Engineer: The target is the Death on curing protein from Trinickia, possibly just one domain of it: MGINNLQDVFEIAGMYAEAIARGHAFSDANKRTALVSALTYLLLENFMVARSAALEEIMVDVAERRLNYLDVANVFSTLAVPLDKLLEKG

The starting binder is a nanobody: QVQLVESGGGLVQAGDSLRVSCAGSGFSFRRNVMGWFRQAPGKEREFVASIIVPAILEYADSVRGRFTISRDNAESMMYLQMNSLKPEDTAVYYCAAKRKKHDSLEYFANYAYWGQGTQVTVSS

Predicted starting complex, target first:
């Protein structure tokens, strides 16, 4: 049996988004920073997730503890498009 | 082992409402995208609705505005509230769970786990 605790890039992105969105300083800037940071991390890992109003709403839900990093990971992993696949489609 | 069990189907009249449920077990329910599909006699299985989180959900055009999908991750349950039912909604309704993939929520081949289905019959 191999190691079963390896986190995938989407869980890592979710953890970044959660940590930043729940930071001590309250502001809409924290929520936008959380989203941009997570999407930038995914892009560096060769996954593109388009910004949207729904994703911003999700950051509010994370900041208010209605959603956690696993919910965010599930969203990101479903919406992400590998950059290689985008290049194939032209 | 993964199990998805639908319940709540039955016979109703046009215009009625019905709520079908899906109980998940044997996997991390919260980590999966969940969906409802249906198959009418003589037709192919078609997409009904899917949900990741309350803010990200999809509906087939034929049910938008009449059906509401929801989930309760603490109880590992998914629900489909079906209002203003029509005879063309008659079908076996299937609960499905999607593997983490970078793929469409509406395409049934992207879903890895399926329930046995529950029959919904809407008489005119």
């Amino acid at each position: 049996m191999g190691i079963n605790n390896l986190q995938d890039v989407f869980e890592i992105a979710g953890m970044y988004a959660e940590a930043i969105a729940r930071g001590h300083a309250f502001s809409d800037a924290n929520k936008r920073t959380a989203l941009v940071s997570a999407l930038t991390y995914l892009l560096l890992e060769n996954f593109m997730v388009a910004r949207s109003a729904a994703l911003e709403e999700i950051m509010v839900d994370v900041a208010e503890r209605r959603l956690n990093y696993l919910d965010v990971a599930n969203v990101f992993s479903t919406l992400a498009v590998p950059l290689d696949k985008l290049l194939e489609k032209g | 082992q993964v199990q998805l069990v639908e319940s709540g189907g039955g016979l109703v009249q046009a215009g009625d409402s019905l709520r079908v449920s899906c109980a998940g077990s044997g996997f991390s329910f919260r980590r999966n995208v969940m969906g409802w599909f249906r198959q009418a006699p003589g037709k192919e299985r078609e997409f009904v609705a899917s949900i990741i989180v309350p803010a990200i959900l999809e509906y087939a055009d034929s049910v938008r505005g009449r059906f509401t999908i929801s989930r309760d991750n603490a109880e590992s349950m998914m629900y489909l509230q079906m209002n203003s039912l029509k005879p063309e909604d008659t079908a076996v309704y299937y609960c499905a769970a999607k593997r983490k993939k970078h793929d469409s929520l509406e395409y049934f081949a992207n879903y890895a786990y399926w329930g046995q289905g529950t029959q919904v019959t809407v008489s005119s």

Where does it sit?

Analyst: On a mostly helical surface, with target residues Ile58, Val75 and Thr78 offering nonpolar contact and Glu11 and Asp71 offering negative charge. Numbering is sequential along each chain, with no antibody scheme. No experiments stand behind these structures and outcomes; all are predictions.

Engineer: Binder Val33, in CDR1, rests against target Thr78. How does Val33Asn alter the interaction?

Analyst: The predicted interaction is diminished, and no reliable pose emerges. A polar amide probably suits this spot less than a hydrocarbon side chain.

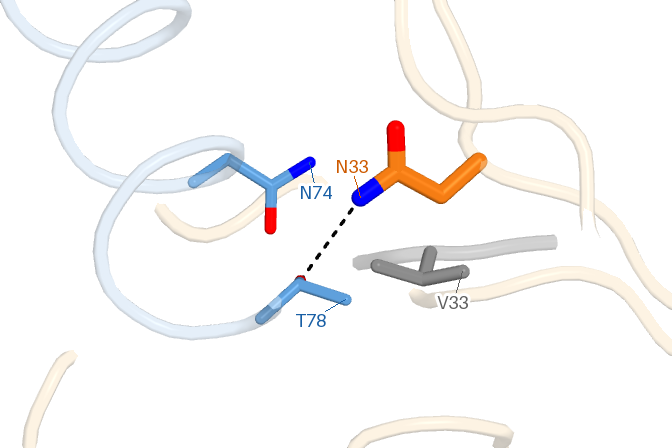
Val33Asn near target Asn74 and Thr78, with the old side chain gray, the new one orange and target residues blue. These views use one predicted model apiece and draw its polar contacts as dashes; only those that persist from model to model count as bonds in the text.

Engineer: Binder Arg30 forms a salt bridge with target Asp71, while CDR3's Lys101 and Asp103 graze target Thr78. Does Arg30Thr+Lys101Arg+Asp103Asn damage binding?

Analyst: It does; predicted binding suffers. The pose is uncertain. Threonine cannot keep the salt bridge, but any of the substitutions could be responsible.

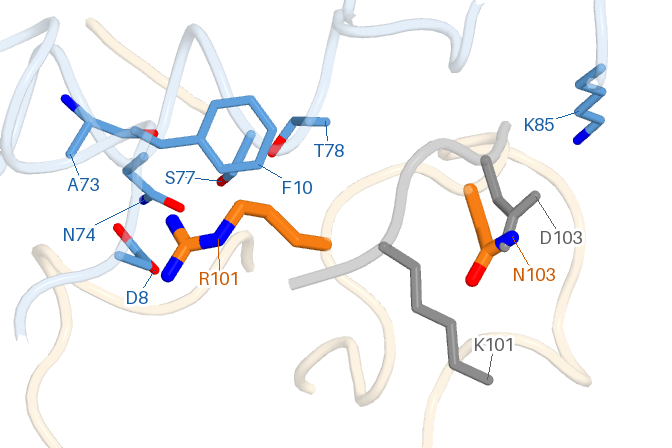
Lys101Arg+Asp103Asn overlaid on the earlier pose, near target Ser77 and Thr78.

Engineer: Binder Lys100, in CDR3, pairs with target Glu11 and touches Ser77. Does Lys100Arg leave affinity intact?

Analyst: Predicted affinity actually increases, making this the working design. Arginine bridges to target Asp8 as well as Glu11, packs against Ala73, Asn74 and Ser77, and hydrogen-bonds to Asn74 and the Leu70 backbone. Its broad guanidinium group likely reaches partners that lysine's amine cannot.

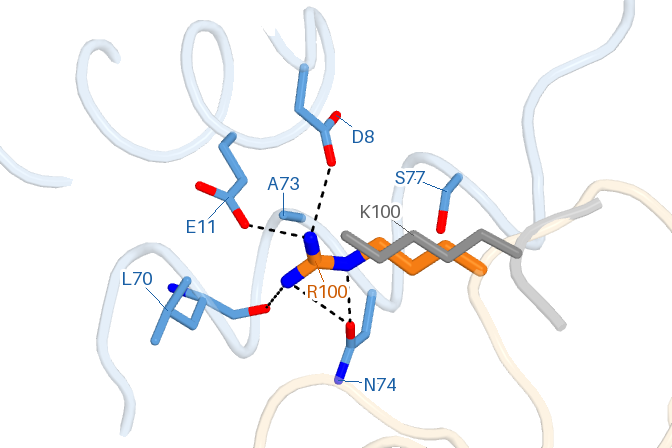
Lys100Arg with target Asp8, Glu11, Leu70 and Asn74.

Engineer: Binder Val33 now only brushes target Thr78. Should Val33Ile go into affinity maturation?

Analyst: Yes; it is predicted to boost binding and joins the working design. Isoleucine packs against target Asn74, its extra carbon probably closing a gap while keeping the position nonpolar.

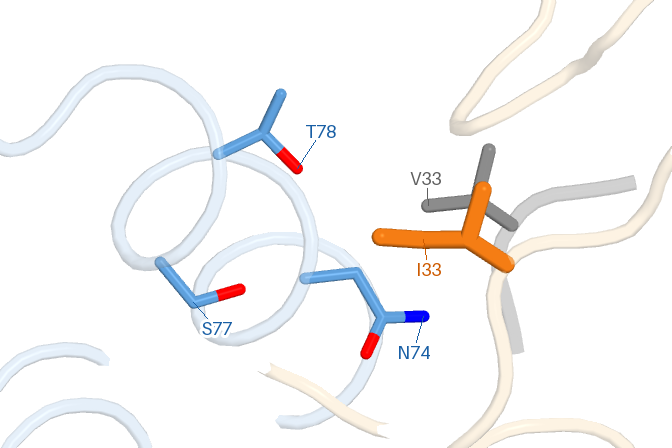
Val33Ile near target Asn74, Ser77 and Thr78.

Engineer: Binder Arg31 pairs with target Glu11, Ile33 meets Asn74, and CDR2's Val53 nestles among target Ile58, Leu67, Asp71 and Val75. What does Arg31Ile+Ile33Asn+Val53Leu do to the interaction?

Analyst: It is greatly diminished in the prediction, with no dependable pose. A bridging charge goes and the previously unfavorable asparagine returns, though their separate costs are unknown.

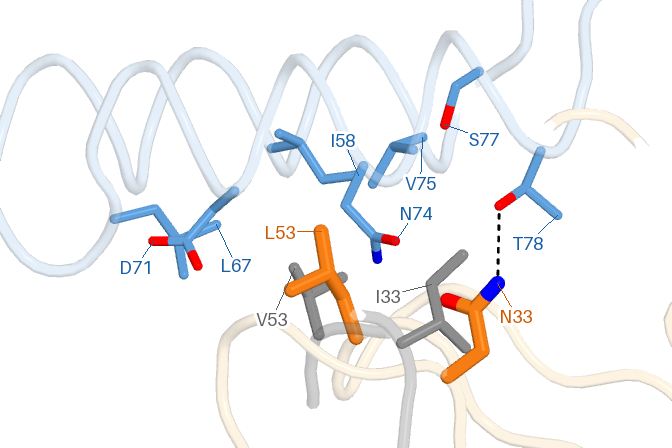
Ile33Asn+Val53Leu near target Ile58, Leu67, Asn74 and Val75.

Engineer: Binder Ile56, in CDR2, lies against target Ile58 and Val75. Is Ile56Thr damaging?

Analyst: It is; modelled binding suffers. Threonine only skims target Ile58, and is probably too short and polar for this hydrophobic patch.

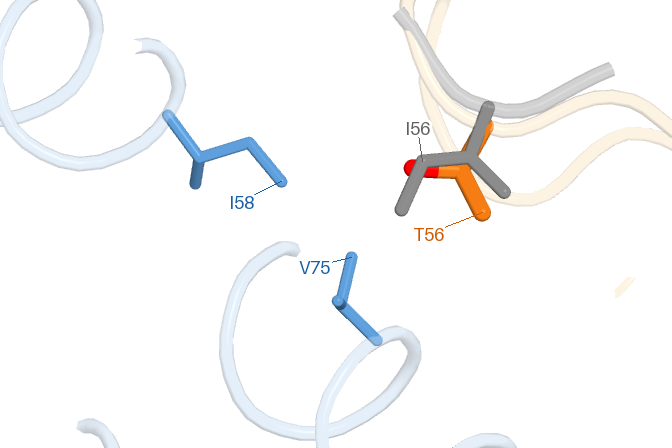
Ile56Thr beside target Ile58 and Val75.

Engineer: Binder Arg30 and Arg31 pair with target Asp71 and Glu11, and Val53 sits by target Leu67. Does affinity survive Arg30Lys+Arg31Ile+Val53Leu?

Analyst: No, predicted affinity drops sharply, and the binder's placement is unclear. Lysine preserves one charge, but losing the other or crowding position 53 could explain the drop.

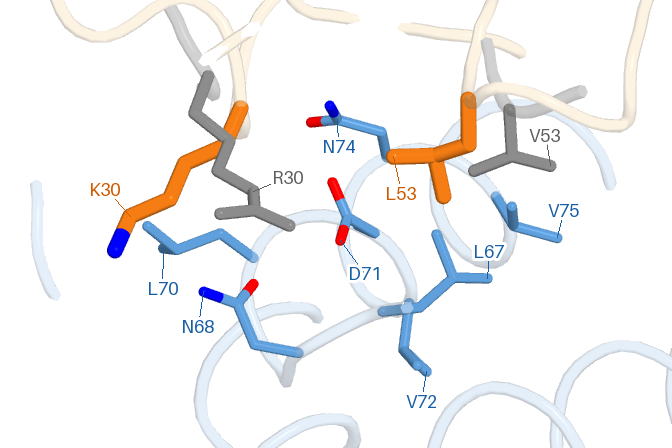
Arg30Lys+Val53Leu overlaid on the earlier pose, near target Leu67, Asp71 and Val75.

Engineer: Binder Arg30 bridges to target Asp71, Asn32 grazes Asn74, and Arg100 bridges to Asp8 and Glu11. Should Arg30Glu+Asn32Thr+Arg100Leu advance?

Analyst: No; it is predicted to undermine binding severely. Binder Glu30 keeps only a backbone hydrogen bond to target Asn74, Thr32 adds little, and Leu100 touches just target Gln7. The lost salt bridges are the likely cause.

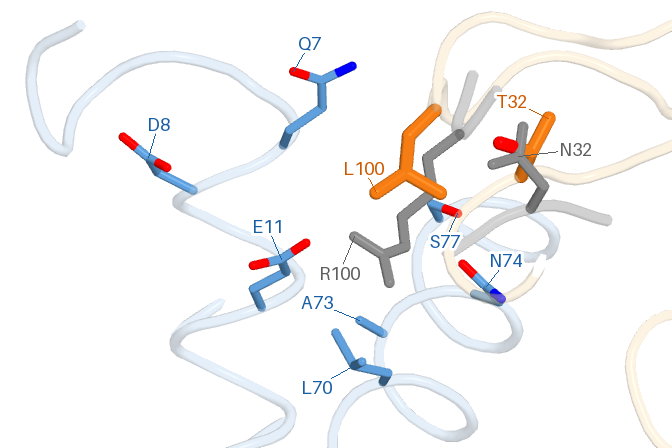
Asn32Thr+Arg100Leu near target Gln7, Asp8, Glu11 and Asn74.

Engineer: With binder Arg30 at target Asp71, Asn32 near Asn74 and CDR3's Leu105 on Thr78, how does Arg30Gln+Asn32Gln+Leu105Val alter the interaction?

Analyst: The computed interaction is much weaker, without a trustworthy pose. Glutamine lacks arginine's charge and valine lacks leucine's reach; either could matter.

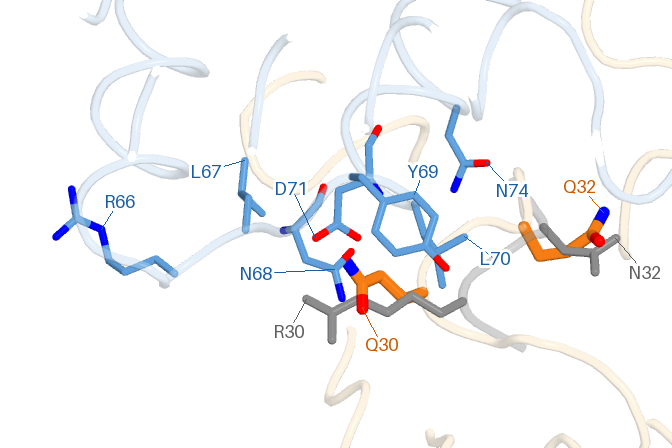
Arg30Gln+Asn32Gln overlaid on the earlier pose, near target Leu70, Asp71 and Asn74.

Engineer: Binder Lys101 has only glancing contact with target Ser77 and Thr78. Does Lys101Leu harm binding?

Analyst: It does; predicted binding suffers badly. Leucine still grazes target Ser77, while binder Arg30 and Arg100 lose contacts with target Leu70. These small shifts don't explain so large a drop.

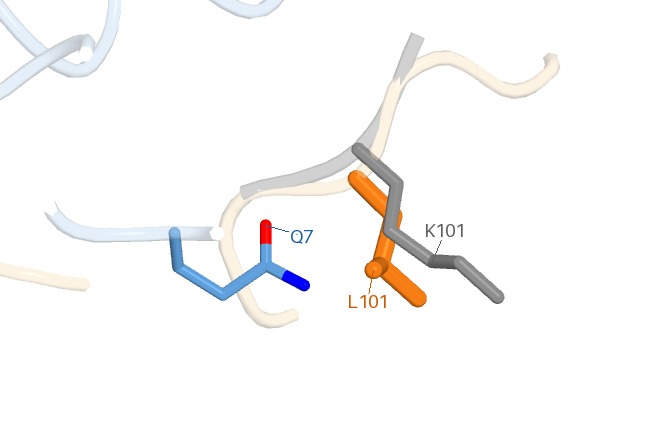
Lys101Leu, shown with target Gln7.

Engineer: Back to binder Ile56, on target Ile58 and Val75. Does Ile56Leu leave affinity intact?

Analyst: Yes, predicted affinity is about the same, so the working design keeps isoleucine. Leucine retains both contacts and adds target Ala54. Similar size and hydrophobicity probably make them interchangeable here.

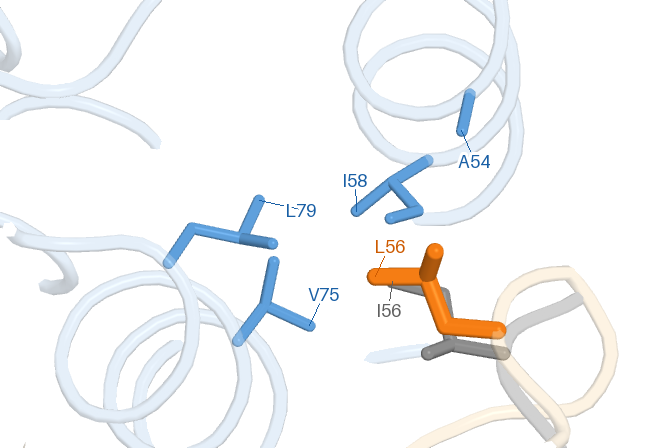
Ile56Leu among target Ala54, Ile58, Val75 and Leu79.

Engineer: Binder Ile52 lies across target Asn74, Val75 and Thr78, Ile56 meets Ile58 and Val75, and Lys101 skims Ser77. Should Ile52Val+Ile56Leu+Lys101His go into maturation?

Analyst: Yes; it is predicted to boost binding and becomes the working design. Binder Val52 keeps the same partners, His101 stays peripheral, and Leu56 shifts to target Val75, Thr78 and Leu79. Binder Ala55 and His102 gain packing on target Ile58 and Phe47, respectively. The loops may settle better together, but Ile56Leu alone was neutral and no single substitution can be credited.

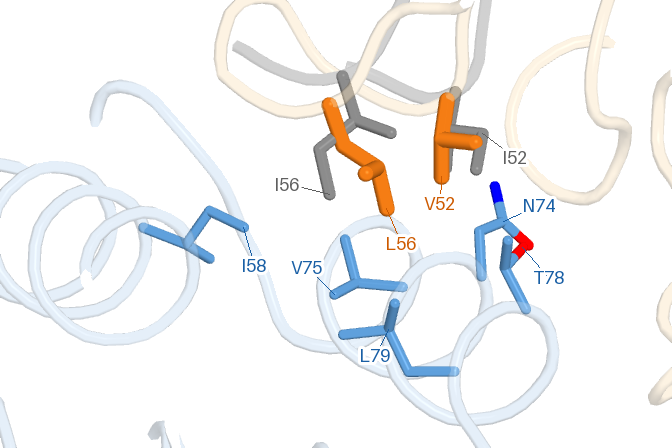
Ile52Val+Ile56Leu against target Asn74, Val75, Thr78 and Leu79.

Engineer: Binder Val53 and Ala55 both touch target Ile58, and His102 rests on target Phe47, Ala80 and Pro82. What does Val53Leu+Ala55Gly+His102Gly do?

Analyst: The predicted interaction is greatly diminished, and no pose is convincing. Glycines remove packing surface and may loosen both loops, though the leucine could also contribute.

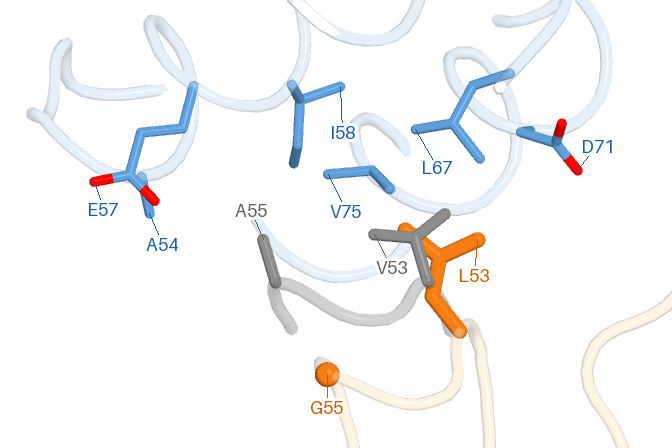
Val53Leu+Ala55Gly near target Glu57, Ile58, Leu67 and Val75.

Engineer: Binder Arg100 engages target Asp8, Glu11 and Asn74. Does Arg100Gln damage binding?

Analyst: It does; predicted binding weakens. Glutamine still packs against target Ala73 and hydrogen-bonds to Asn74, but the salt bridges vanish. Polarity without charge appears insufficient.

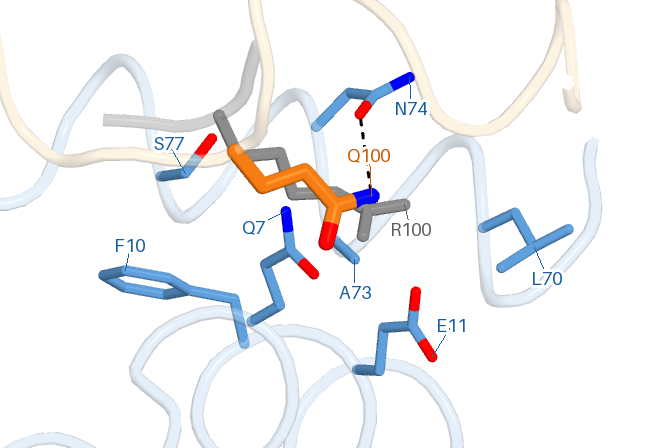
Arg100Gln near target Glu11, Ala73 and Asn74.

Engineer: Binder Asn32 brushes target Asn74, Ala55 touches Ile58, and Leu56 covers Val75, Thr78 and Leu79. Is affinity intact after Asn32Gln+Ala55Leu+Leu56Glu?

Analyst: No, computed affinity falls steeply, leaving the pose unresolved. A carboxylate on a hydrophobic patch is a plausible cause, as is extra bulk at position 55.

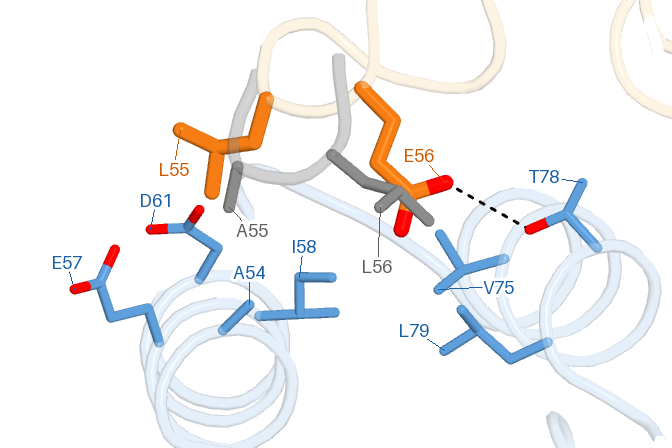
Ala55Leu+Leu56Glu near target Glu57, Ile58, Val75 and Leu79.

Engineer: Given those same contacts for binder Leu56, should Leu56Ala advance?

Analyst: No; it is expected to undermine binding severely. Alanine scarcely reaches target Val75, and neighboring binder residues Val52 and Ala55 lose packing too. Together with the threonine result, this suggests the position needs nonpolar bulk.

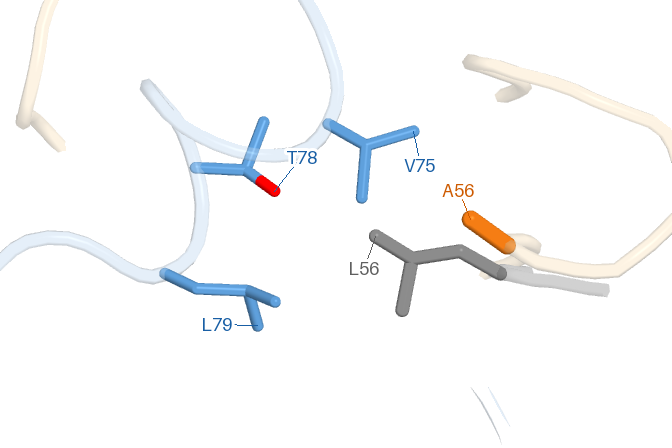
Leu56Ala beside target Val75, Thr78 and Leu79.

Engineer: Binder Val53 fits among target Ile58, Leu67, Asp71 and Val75. How does Val53Ser alter the interaction?

Analyst: It is diminished in the model. Serine makes only faint contact with target Ile58 and Val75, probably leaving a mostly hydrophobic hollow underfilled.

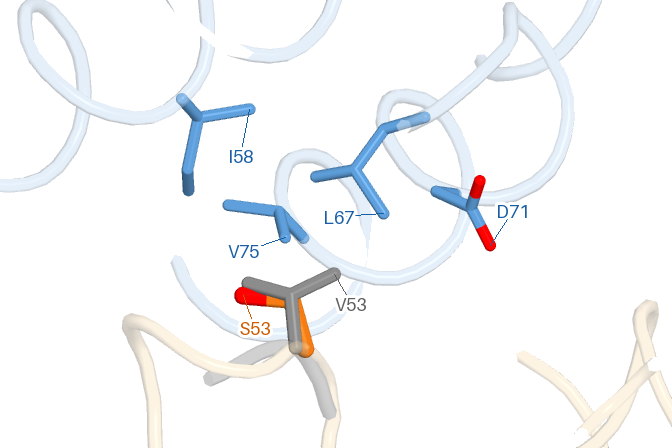
Val53Ser among target Ile58, Leu67, Asp71 and Val75.

Engineer: Binder Leu105 leans on target Thr78. Does Leu105Lys hurt binding?

Analyst: It does; predicted binding suffers heavily. Lysine finds no lasting contact, and binder His102 loses its packing on target Phe47 and Ala80. Leucine may help position CDR3 as well as touch the target.

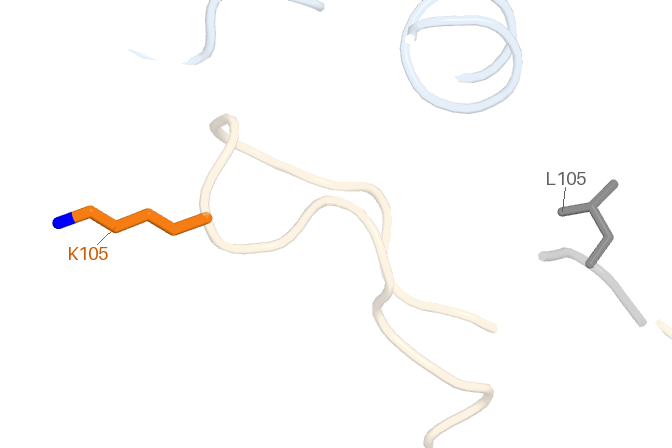
Leu105Lys with the old binder overlaid on the new pose, and no target residue near enough to draw.

Engineer: Binder Arg30 pairs with target Asp71, Arg31 with Glu11, and Arg100 with Asp8 and Glu11. Does Arg30His+Arg31Asn+Arg100Lys preserve affinity?

Analyst: No, predicted affinity drops sharply. Binder His30 hydrogen-bonds to target Asp71 without a salt bridge, Asn31 hardly touches anything, and Lys100 keeps target Glu11 but loses Asp8. Weaker charge pairing overall is the likely reason.

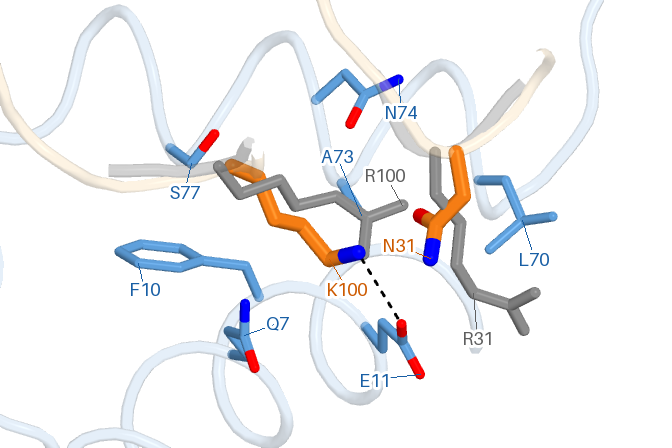
Arg31Asn+Arg100Lys near target Glu11, Leu70 and Asn74.

Engineer: Which design comes out best?

Analyst: The one carrying Val33Ile+Ile52Val+Ile56Leu+Lys100Arg+Lys101His. Its predicted binding is far better than the starting binder's, with moderate confidence in the interface.

Its sequence is: QVQLVESGGGLVQAGDSLRVSCAGSGFSFRRNIMGWFRQAPGKEREFVASIVVPALLEYADSVRGRFTISRDNAESMMYLQMNSLKPEDTAVYYCAAKRRHHDSLEYFANYAYWGQGTQVTVSS

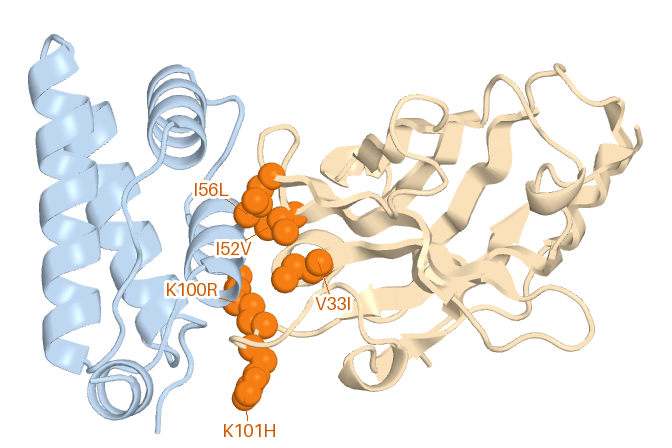
The final complex, with the target pale blue, the binder pale orange and side chains differing from the start as orange spheres.

Engineer: What does this target want from a binder?

Analyst: The predictions favor positive charge facing the target's acidic residues, especially arginine at binder position 100 for Asp8 and Glu11. Binder Arg30 and Arg31 also appear worth keeping, although they are only ever replaced alongside other substitutions.

They also favor well-sized hydrophobic side chains along target Ile58, Asn74, Val75, Thr78 and Leu79. On the binder, that means isoleucine at 33, valine or isoleucine at 52, valine at 53, leucine or isoleucine at 56, and leucine at 105. Binder His102 adds packing around target Phe47 and Pro82.

The predictions argue against polar residues at binder positions 33, 53 and 56, shrinking 56, removing the charge at 100, leucine at 101 and lysine at 105. Leucine at 53 is suspect too, though it appears only in combinations.